# Shaping an antibody Fv against an XRE-family helix-turn-helix domain

A helical tryptophan lay at the heart of this site on an XRE-family HTH domain, part of a DNA-binding transcriptional regulator from Bacillota. All structures were predicted, and each outcome came from comparing modelled interfaces rather than from measurement.

Target: MRDWLKEIRRQRGYTQEKVAELSNIQRAYYTMIESGNRNPSVSAAKAIGSALGFDWTIFFENKRNETKQNTTSAS

Starting Fv: VH: EVKLVESGGGLVQPGGSLRLACATSGFNFNDYFMSWVRQPPGKALEWLGFIFYHNGETTTEYSASVKGRFTISRDNSQSSLYLQMNTLRAEDSATYYCARGSRDDPLVFPYWGQGTLVTVSA VL: DIVMTQSPSSLAVSAGEKVTMNCKSSQSLLISSRNRNYLAWYQQKPGQSPKLLIYWASTRYSGVPDRFTGSGSGTDFALTISSVQAEDLAVYYCKQNYDGVTFGGGTKLEIK

Predicted complex (target, then binder):
């Protein structure tokens, strides 16, 4: 679960569908990114960060365990 | 020991071009965001952009002030970072630094080079 | 763009005195669920490159003396030097990286 991403989205008053629309990605893909079940591509990260007004490099803060844990949880 | 060394600065006329280099050692170059930051004499620091290598692909970002005129590139075999500056203007006169991102946060800079001076004047 | 405003622009103190300098951002730098403010402090001594002091508002970088303390959250941040030393003569910059990267205008610290 990317609680930080959910927080930023809710601060903007956006639904997941709205963020997906602004980012030009599928709603299901955004939902999986926010839940932590998928990691965004660099392209998706850039679009989401632009849509929500945050630096997309936050997706790439070096906590490899967070990424690995999310991937393991999806299995 | 982490080491960053900028080179290529000098005097150039308005409208000209210059290529800066940043030689790096003491860390795995491919694992870090690398940024360029400049400082006009007696003025504040200004971030210019970064380059990031991830899953075989290279991503760059630029500040609005240099986008379209400056290009950041890397040579992984030489552990080197470059800044190609085109269409130079007087306001581009500054000391140019390369900076390495941190492991904790890509846009926090624990390591900087000594800087290289660029002067744009007629 | 997030604008960073530092105050004062300069100050002079005697060695051993406590100083506080301020940094204000035009929007919040806080992600509450991470308890993280995207704010760092850099020291630049005359003729030298910048040096990281503090990141995430209050995390002291390795090797930075205990007399340097970062504080604040959201839009208002401060750097405090508890007992100023002669070698602390520098310009101090705050920097945000919540959205892009923006440095403040700097606070110049002089020792009387």
């Amino acid at each position: 679960m990317r609680d930080w991403l959910k927080e930023i989205r809710r601060q903007r008053g956006y639904t997941q569908e709205k963020v997906a629309e602004l980012s030009n990605i599928q709603r299901a893909y955004y939902t999986m990114i926010e839940s932590g079940n998928r990691n965004p591509s660099v392209s998706a990260a850039k679009a989401i960060g632009s849509a929500l007004g945050f630096d997309w490099t936050i997706f790439f803060e070096n906590k490899r365990n967070e990424t690995k844990q999310n991937t393991t949880s999806a299995s | 020991e982490v080491k960053l060394v900028e080179s290529g600065g000098g005097l150039v006329q308005p409208g000209g071009s210059l290529r800066l280099a940043c030689a790096t050692s003491g860390f795995n170059f491919n694992d870090y965001f690398m940024s360029w930051v400049r400082q006009p004499p007696g003025k504040a620091l200004e971030w210019l952009g970064f380059i990031f290598y991830h899953n075989g692909e290279t991503t760059t970002e630029y500040s609005a002030s240099v986008k379209g005129r400056f290009t950041i590139s890397r040579d992984n075999s030489q552990s080197s970072l470059y800044l190609q500056m085109n269409t130079l203007r007087a306001e581009d006169s500054a000391t140019y630094y390369c900076a390495r991102g941190s492991r904790d946060d890509p846009l926090v800079f624990p390591y900087w080079g000594q800087g290289t001076l660029v002067t744009v004047s007629a | 763009d997030i604008v960073m405003t530092q105050s004062p622009s300069s100050l002079a103190v005697s060695a051993g005195e406590k100083v506080t300098m301020n940094c204000k951002s035009s929007q919040s730098l806080l992600i509450s669920s991470r308890n993280r403010n995207y704010l760092a402090w850099y020291q630049q001594k005359p003729g030298q490159s910048p040096k990281l002091l503090i990141y995430w508002a209050s995390t002291r970088y390795s090797g930075v003396p205990d007399r340097f303390t970062g504080s604040g959250s959201g839009t208002d941040f401060a750097l405090t030097i508890s007992s100023v030393q002669a070698e602390d003569l520098a310009v101090y910059y705050c920097k945000q990286n919540y959205d892009g990267v923006t440095f403040g205008g700097g606070t110049k610290l002089e020792i009387k």

HC and LC mark the antibody's heavy and light chains, each numbered sequentially. At the start, HC covered target W56, T57 and F60, while LC reached target W4, E7 and F54. Each candidate was made from, and compared with, the best design so far, the incumbent.

## 1. LC D99Y

LC D99, in CDR-L3, rested against target G53 and F54. With tyrosine there, computed binding went up, and this candidate became the incumbent. The partners stayed the same, but a ring probably covered this uncharged patch better than a carboxylate.

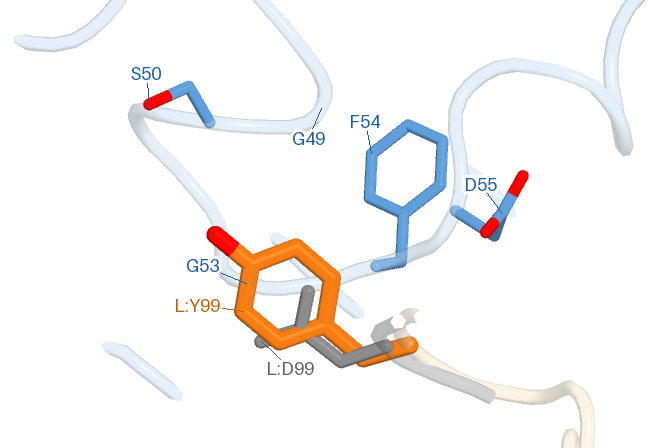
LC D99Y near target G53 and F54, with the old side chain gray, the new one orange and target residues blue. The close-ups each come from a single predicted structure, whose polar contacts are dashed; the description keeps to bonds found in a majority of the models.

## 2. LC R34L/R36I

Both CDR-L1 arginines formed salt bridges with target E61, and LC R34 also touched target W4. Computed binding held level, so the incumbent stayed. LC L34 kept the tryptophan contact, while LC I36 only grazed the target. The salt bridges seemed dispensable.

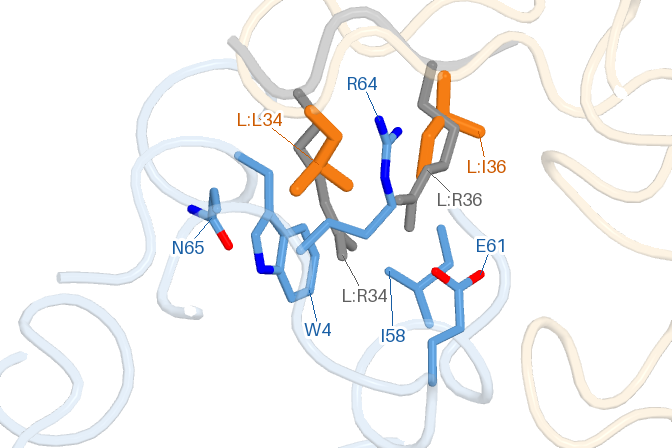
LC R34L/R36I near target W4, E61 and R64.

## 3. HC F52L/Y53D

In CDR-H2, HC F52 lay against target W56 and F60, whereas HC Y53 had no lasting contact. The candidate was inferior by the score. Neither new residue held onto the target. Lost aromatic packing was a plausible cause, though the added charge could have contributed.

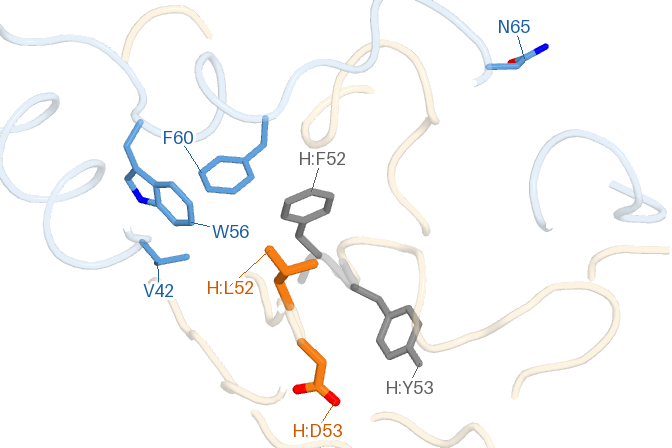
HC F52L/Y53D with target V42, W56 and F60.

## 4. HC D105L

HC D105, in CDR-H3, placed its negative charge near that of target E61. Leucine left computed binding essentially unchanged and was not kept. It packed against the glutamate, but other contacts vanished, including the LC R36 salt bridge, perhaps offsetting the relief from repulsion.

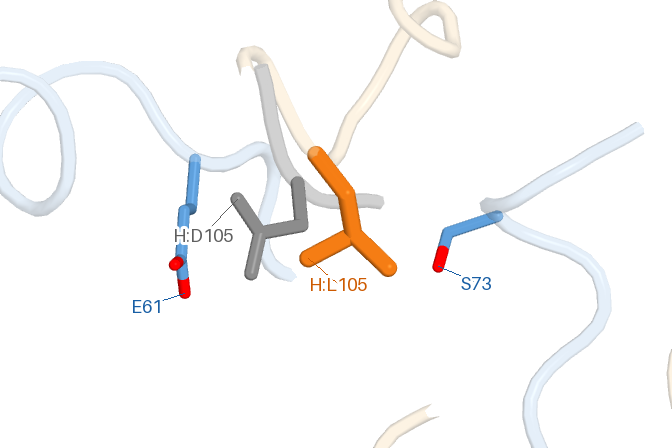
HC D105L beside target E61 and S73.

## 5. LC I31Y

LC I31, in CDR-L1, nestled against target W4 and I8. Computed binding went down sharply with tyrosine. The ring lay instead on target F54 and I58 and hydrogen-bonded to the target D55 backbone, while LC S32 lost its backbone bond to target E7. Tyrosine was probably too large for the original niche.

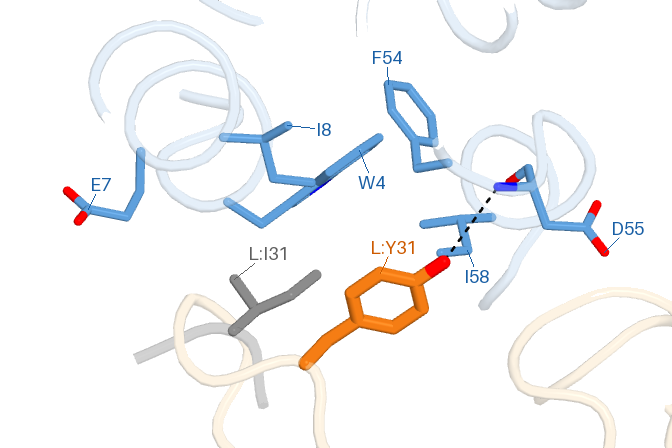
LC I31Y among target W4, I8, F54 and I58.

## 6. LC N97D

LC N97, in CDR-L3, only brushed target D55. Aspartate proved far inferior by the score, and no reliable binding pose emerged. A negative charge near target D55 may have been repelled, although the contacts could not establish this.

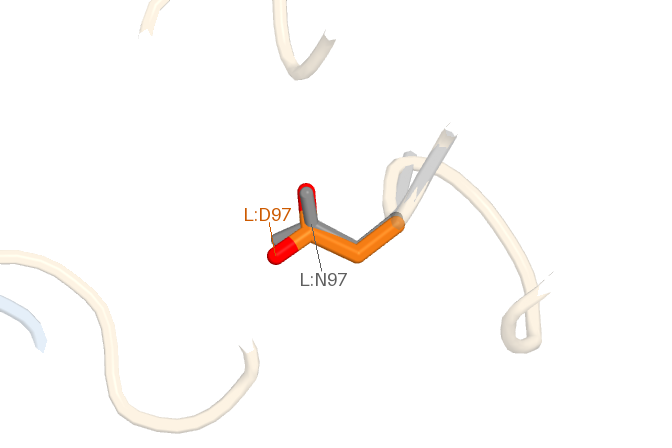
LC N97D laid onto the incumbent's pose, with no target residue close enough to draw.

## 7. HC D31Y/LC I31E

HC D31, in CDR-H1, skimmed target N65, while LC I31 sat on target W4 and I8. Computed binding fell steeply. The Fv adopted a different pose, with HC Y31 on target N62 and LC E31 scarcely reaching target K46, S50 and W56. Charging a hydrophobic contact was a likely, but not isolated, cause.

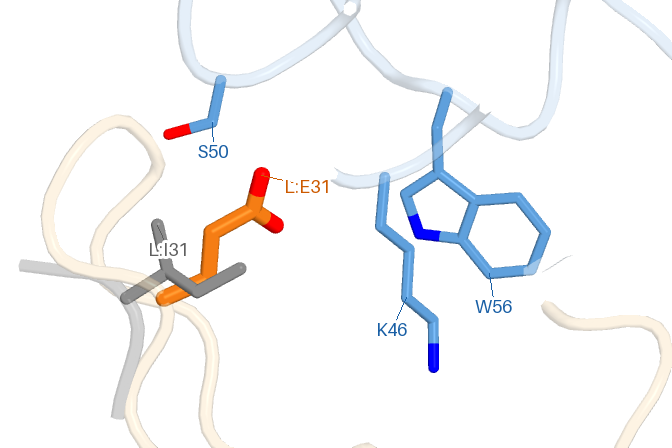
LC I31E near target K46, S50 and W56, with the incumbent laid onto the candidate's pose.

## 8. LC Y98H

LC Y98, in CDR-L3, packed against target F54 and shared a backbone hydrogen bond with target D55. With histidine, computed binding went far down and the pose became uncertain. The smaller, more polar ring presumably supported this contact poorly.

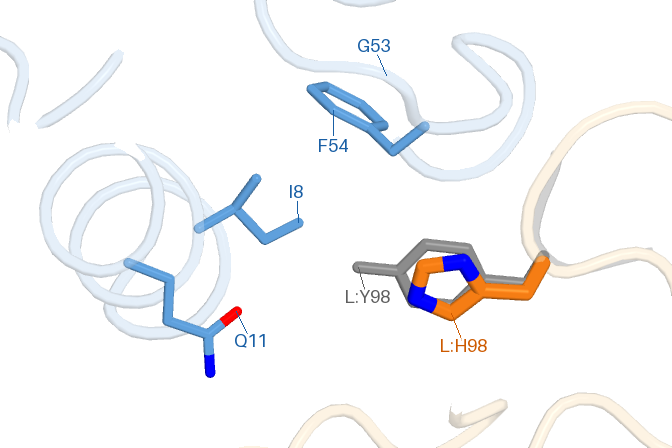
LC Y98H near target I8, Q11 and F54.

## 9. LC Y99S

LC Y99 covered target G53 and F54. By the score, serine was inferior. It made only glancing contact with target G53 and D55, suggesting that this patch rewarded a larger side chain.

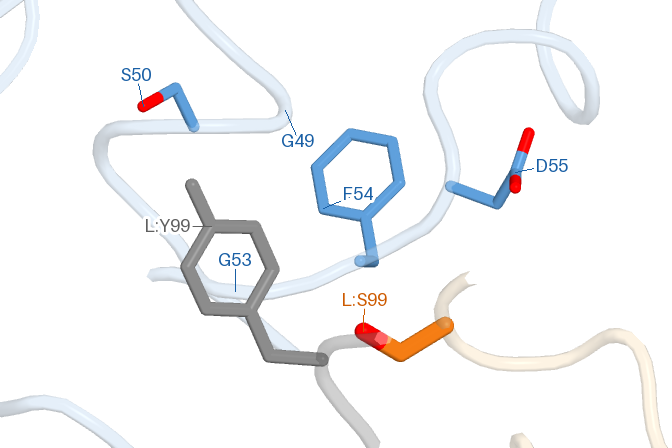
LC Y99S beside target G53, F54 and D55.

## 10. HC P106W/LC I31R

HC P106, in CDR-H3, fitted against target T57, F60 and E61, and LC I31 against target W4 and I8. A large drop in computed binding followed, with no dependable pose. Both changes put bulky residues into close-packed positions, so either could have been responsible.

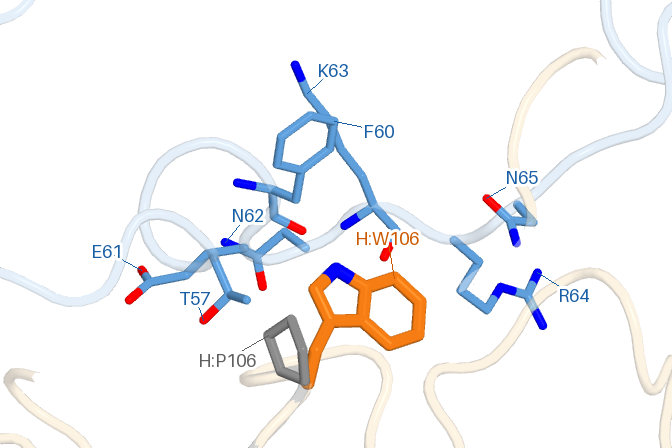
HC P106W laid onto the incumbent's pose, near target T57, F60 and E61.

## 11. HC N30G/LC G100K

HC N30, in CDR-H1, made no regular contact, while LC G100, in CDR-L3, bonded through its backbone to target D55. Computed binding went down. LC K100 kept that bond without gaining a salt bridge, and HC E61 lost its salt bridge to target K46 and its packing on target W56. The interface may have shifted, though which change caused this was unclear.

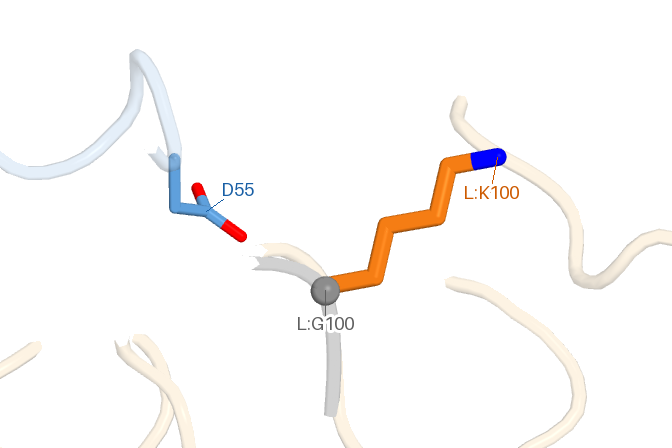
LC G100K next to target D55.

## 12. HC D105L/LC R36I

HC D105 faced the like charge of target E61, with which LC R36 formed a salt bridge. This pairing was superior by the score and became the incumbent. HC L105 packed against target E61 and T72, LC I36 against target N65, and HC D104 newly against target N62. Neither change had helped in its earlier setting. Removing the acid and base together may have spared either from being left unbalanced.

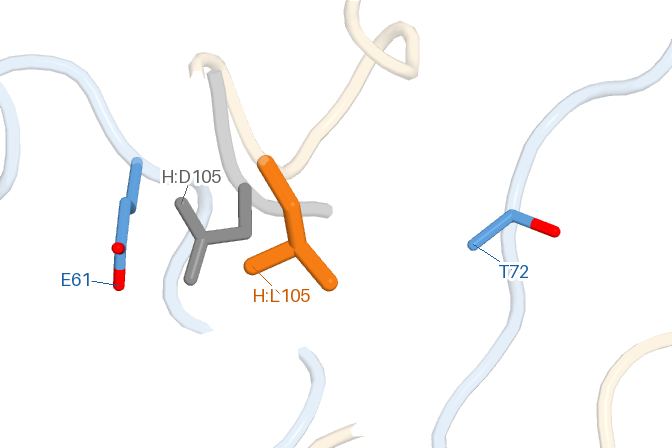
HC D105L with target E61 and T72.

## 13. HC F50L/LC R34L

HC F50, in CDR-H2, touched target W56 and T57, while LC R34 touched target W4 and paired with target E61. Computed binding went up substantially, and both changes were carried forward. HC L50 retained target W56, and LC L34 lay against target W4 and K63. HC F33, P106 and L107 gained packing on target W56, F60 and T57, respectively, although the HC E61 salt bridge to target K46 disappeared. The Fv may have settled more snugly, but neither leucine was tested alone.

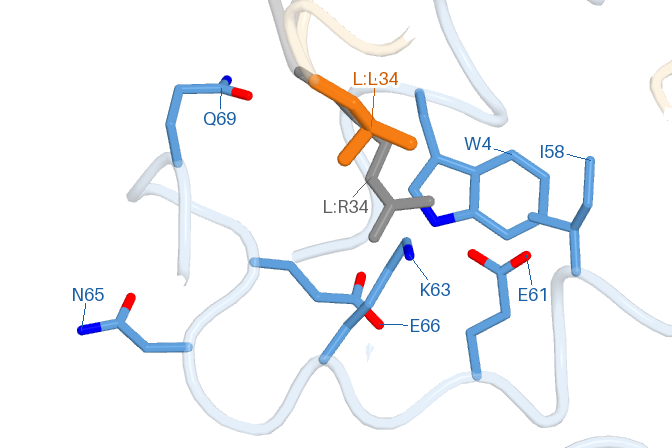
LC R34L among target W4, E61 and K63.

## 14. LC S33Y/Y98D

LC S33, in CDR-L1, hydrogen-bonded to target E7 and the target W4 backbone, while LC Y98 lay on target F54. The result was markedly inferior by the score. LC Y33 packed against the helix and bonded to target D3, but lost the serine's bonds. LC D98 kept its backbone bond to target D55 without the ring packing. Both losses probably mattered.

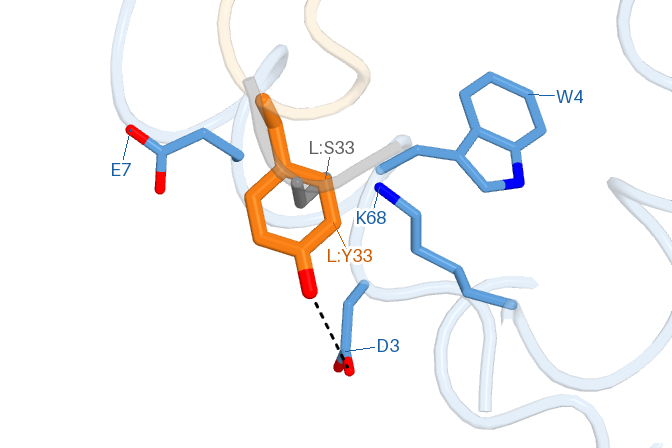
LC S33Y beside target D3, W4 and E7.

## 15. HC L50I/LC S33L

HC L50 rested on target W56, and LC S33 bonded to target W4 and E7. Down went computed binding, by a wide margin. HC I50 hardly reached target W56, while LC L33 packed without hydrogen bonds and LC S32 lost its bond to target E7. Either the altered branching or the missing hydroxyl could have been costly.

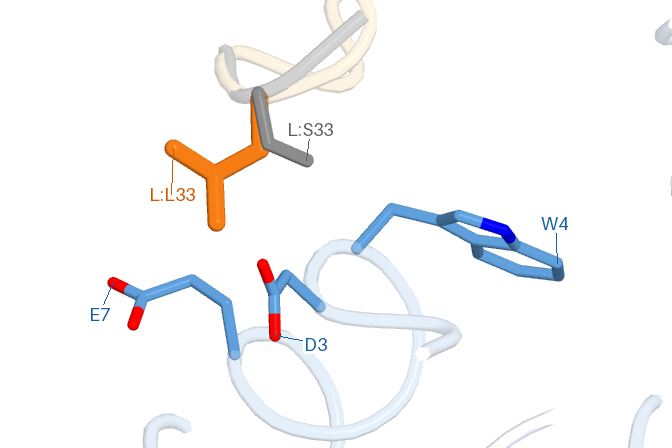
LC S33L beside target D3, W4 and E7.

## 16. LC S32Y/Y99M

LC S32, in CDR-L1, bonded through its backbone to target E7, and LC Y99 covered target G53 and F54. The candidate was about equal by the score, so the incumbent remained. Both contacts survived. A backbone bond can tolerate different side chains, and methionine apparently supplied enough nonpolar surface to replace the ring.

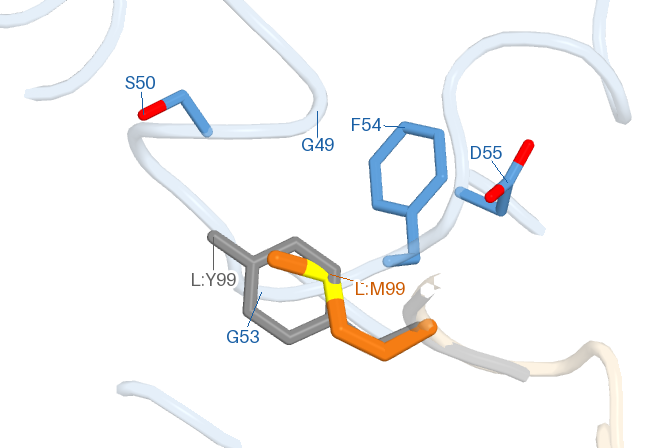
LC Y99M near target G53 and F54.

## 17. HC H54Y/D104R

HC H54, in CDR-H2, touched target V42 and F60, while HC D104, in CDR-H3, hydrogen-bonded to target N62 and S73. Computed binding scarcely moved, and neither change was kept. HC Y54 retained only target F60. HC R104 preserved the backbone bond to target N62 and packed against target T72, perhaps compensating for the lost side-chain bonds.

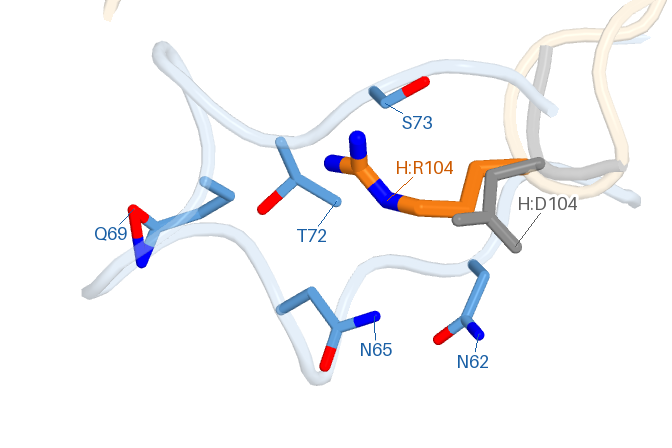
HC D104R near target N62, T72 and S73.

## The final design and what the target wanted

Candidate 13 was the overall best. It carried HC F50L/D105L and LC R34L/R36I/D99Y, had a confidently predicted interface, and was far superior to the start by the score.

Final Fv: VH: EVKLVESGGGLVQPGGSLRLACATSGFNFNDYFMSWVRQPPGKALEWLGLIFYHNGETTTEYSASVKGRFTISRDNSQSSLYLQMNTLRAEDSATYYCARGSRDLPLVFPYWGQGTLVTVSA VL: DIVMTQSPSSLAVSAGEKVTMNCKSSQSLLISSLNINYLAWYQQKPGQSPKLLIYWASTRYSGVPDRFTGSGSGTDFALTISSVQAEDLAVYYCKQNYYGVTFGGGTKLEIK

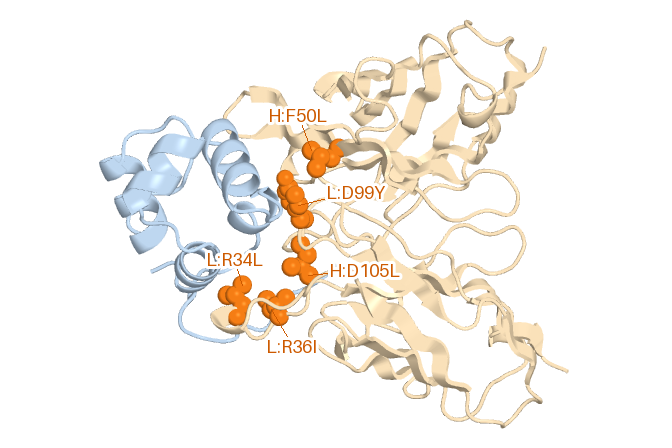
The final complex, with the target pale blue, the Fv pale orange and side chains that differ from the start as orange spheres.

The predictions favored close nonpolar packing over target W56, T57 and F60, supplied by aromatic HC F33 and F52, compact HC P106, and HC L50 and L107. Over target F54 they favored tyrosine at LC 98 and a large, uncharged residue at LC 99.

At the target's first helix, the favored arrangement was isoleucine at LC 31 against target W4 and I8, with serine at LC 33 bonding to target W4 and E7. Around target E61, aliphatic residues at HC 105, LC 34 and LC 36 were preferred in combination over the original charged cluster.

The predictions argued against aspartate at LC 97, histidine at LC 98, serine at LC 99 and tyrosine at LC 31. On the weaker evidence of paired changes, they also discouraged charge at LC 31, bulk at LC 33 or HC 106, and loss of the ring at HC 52.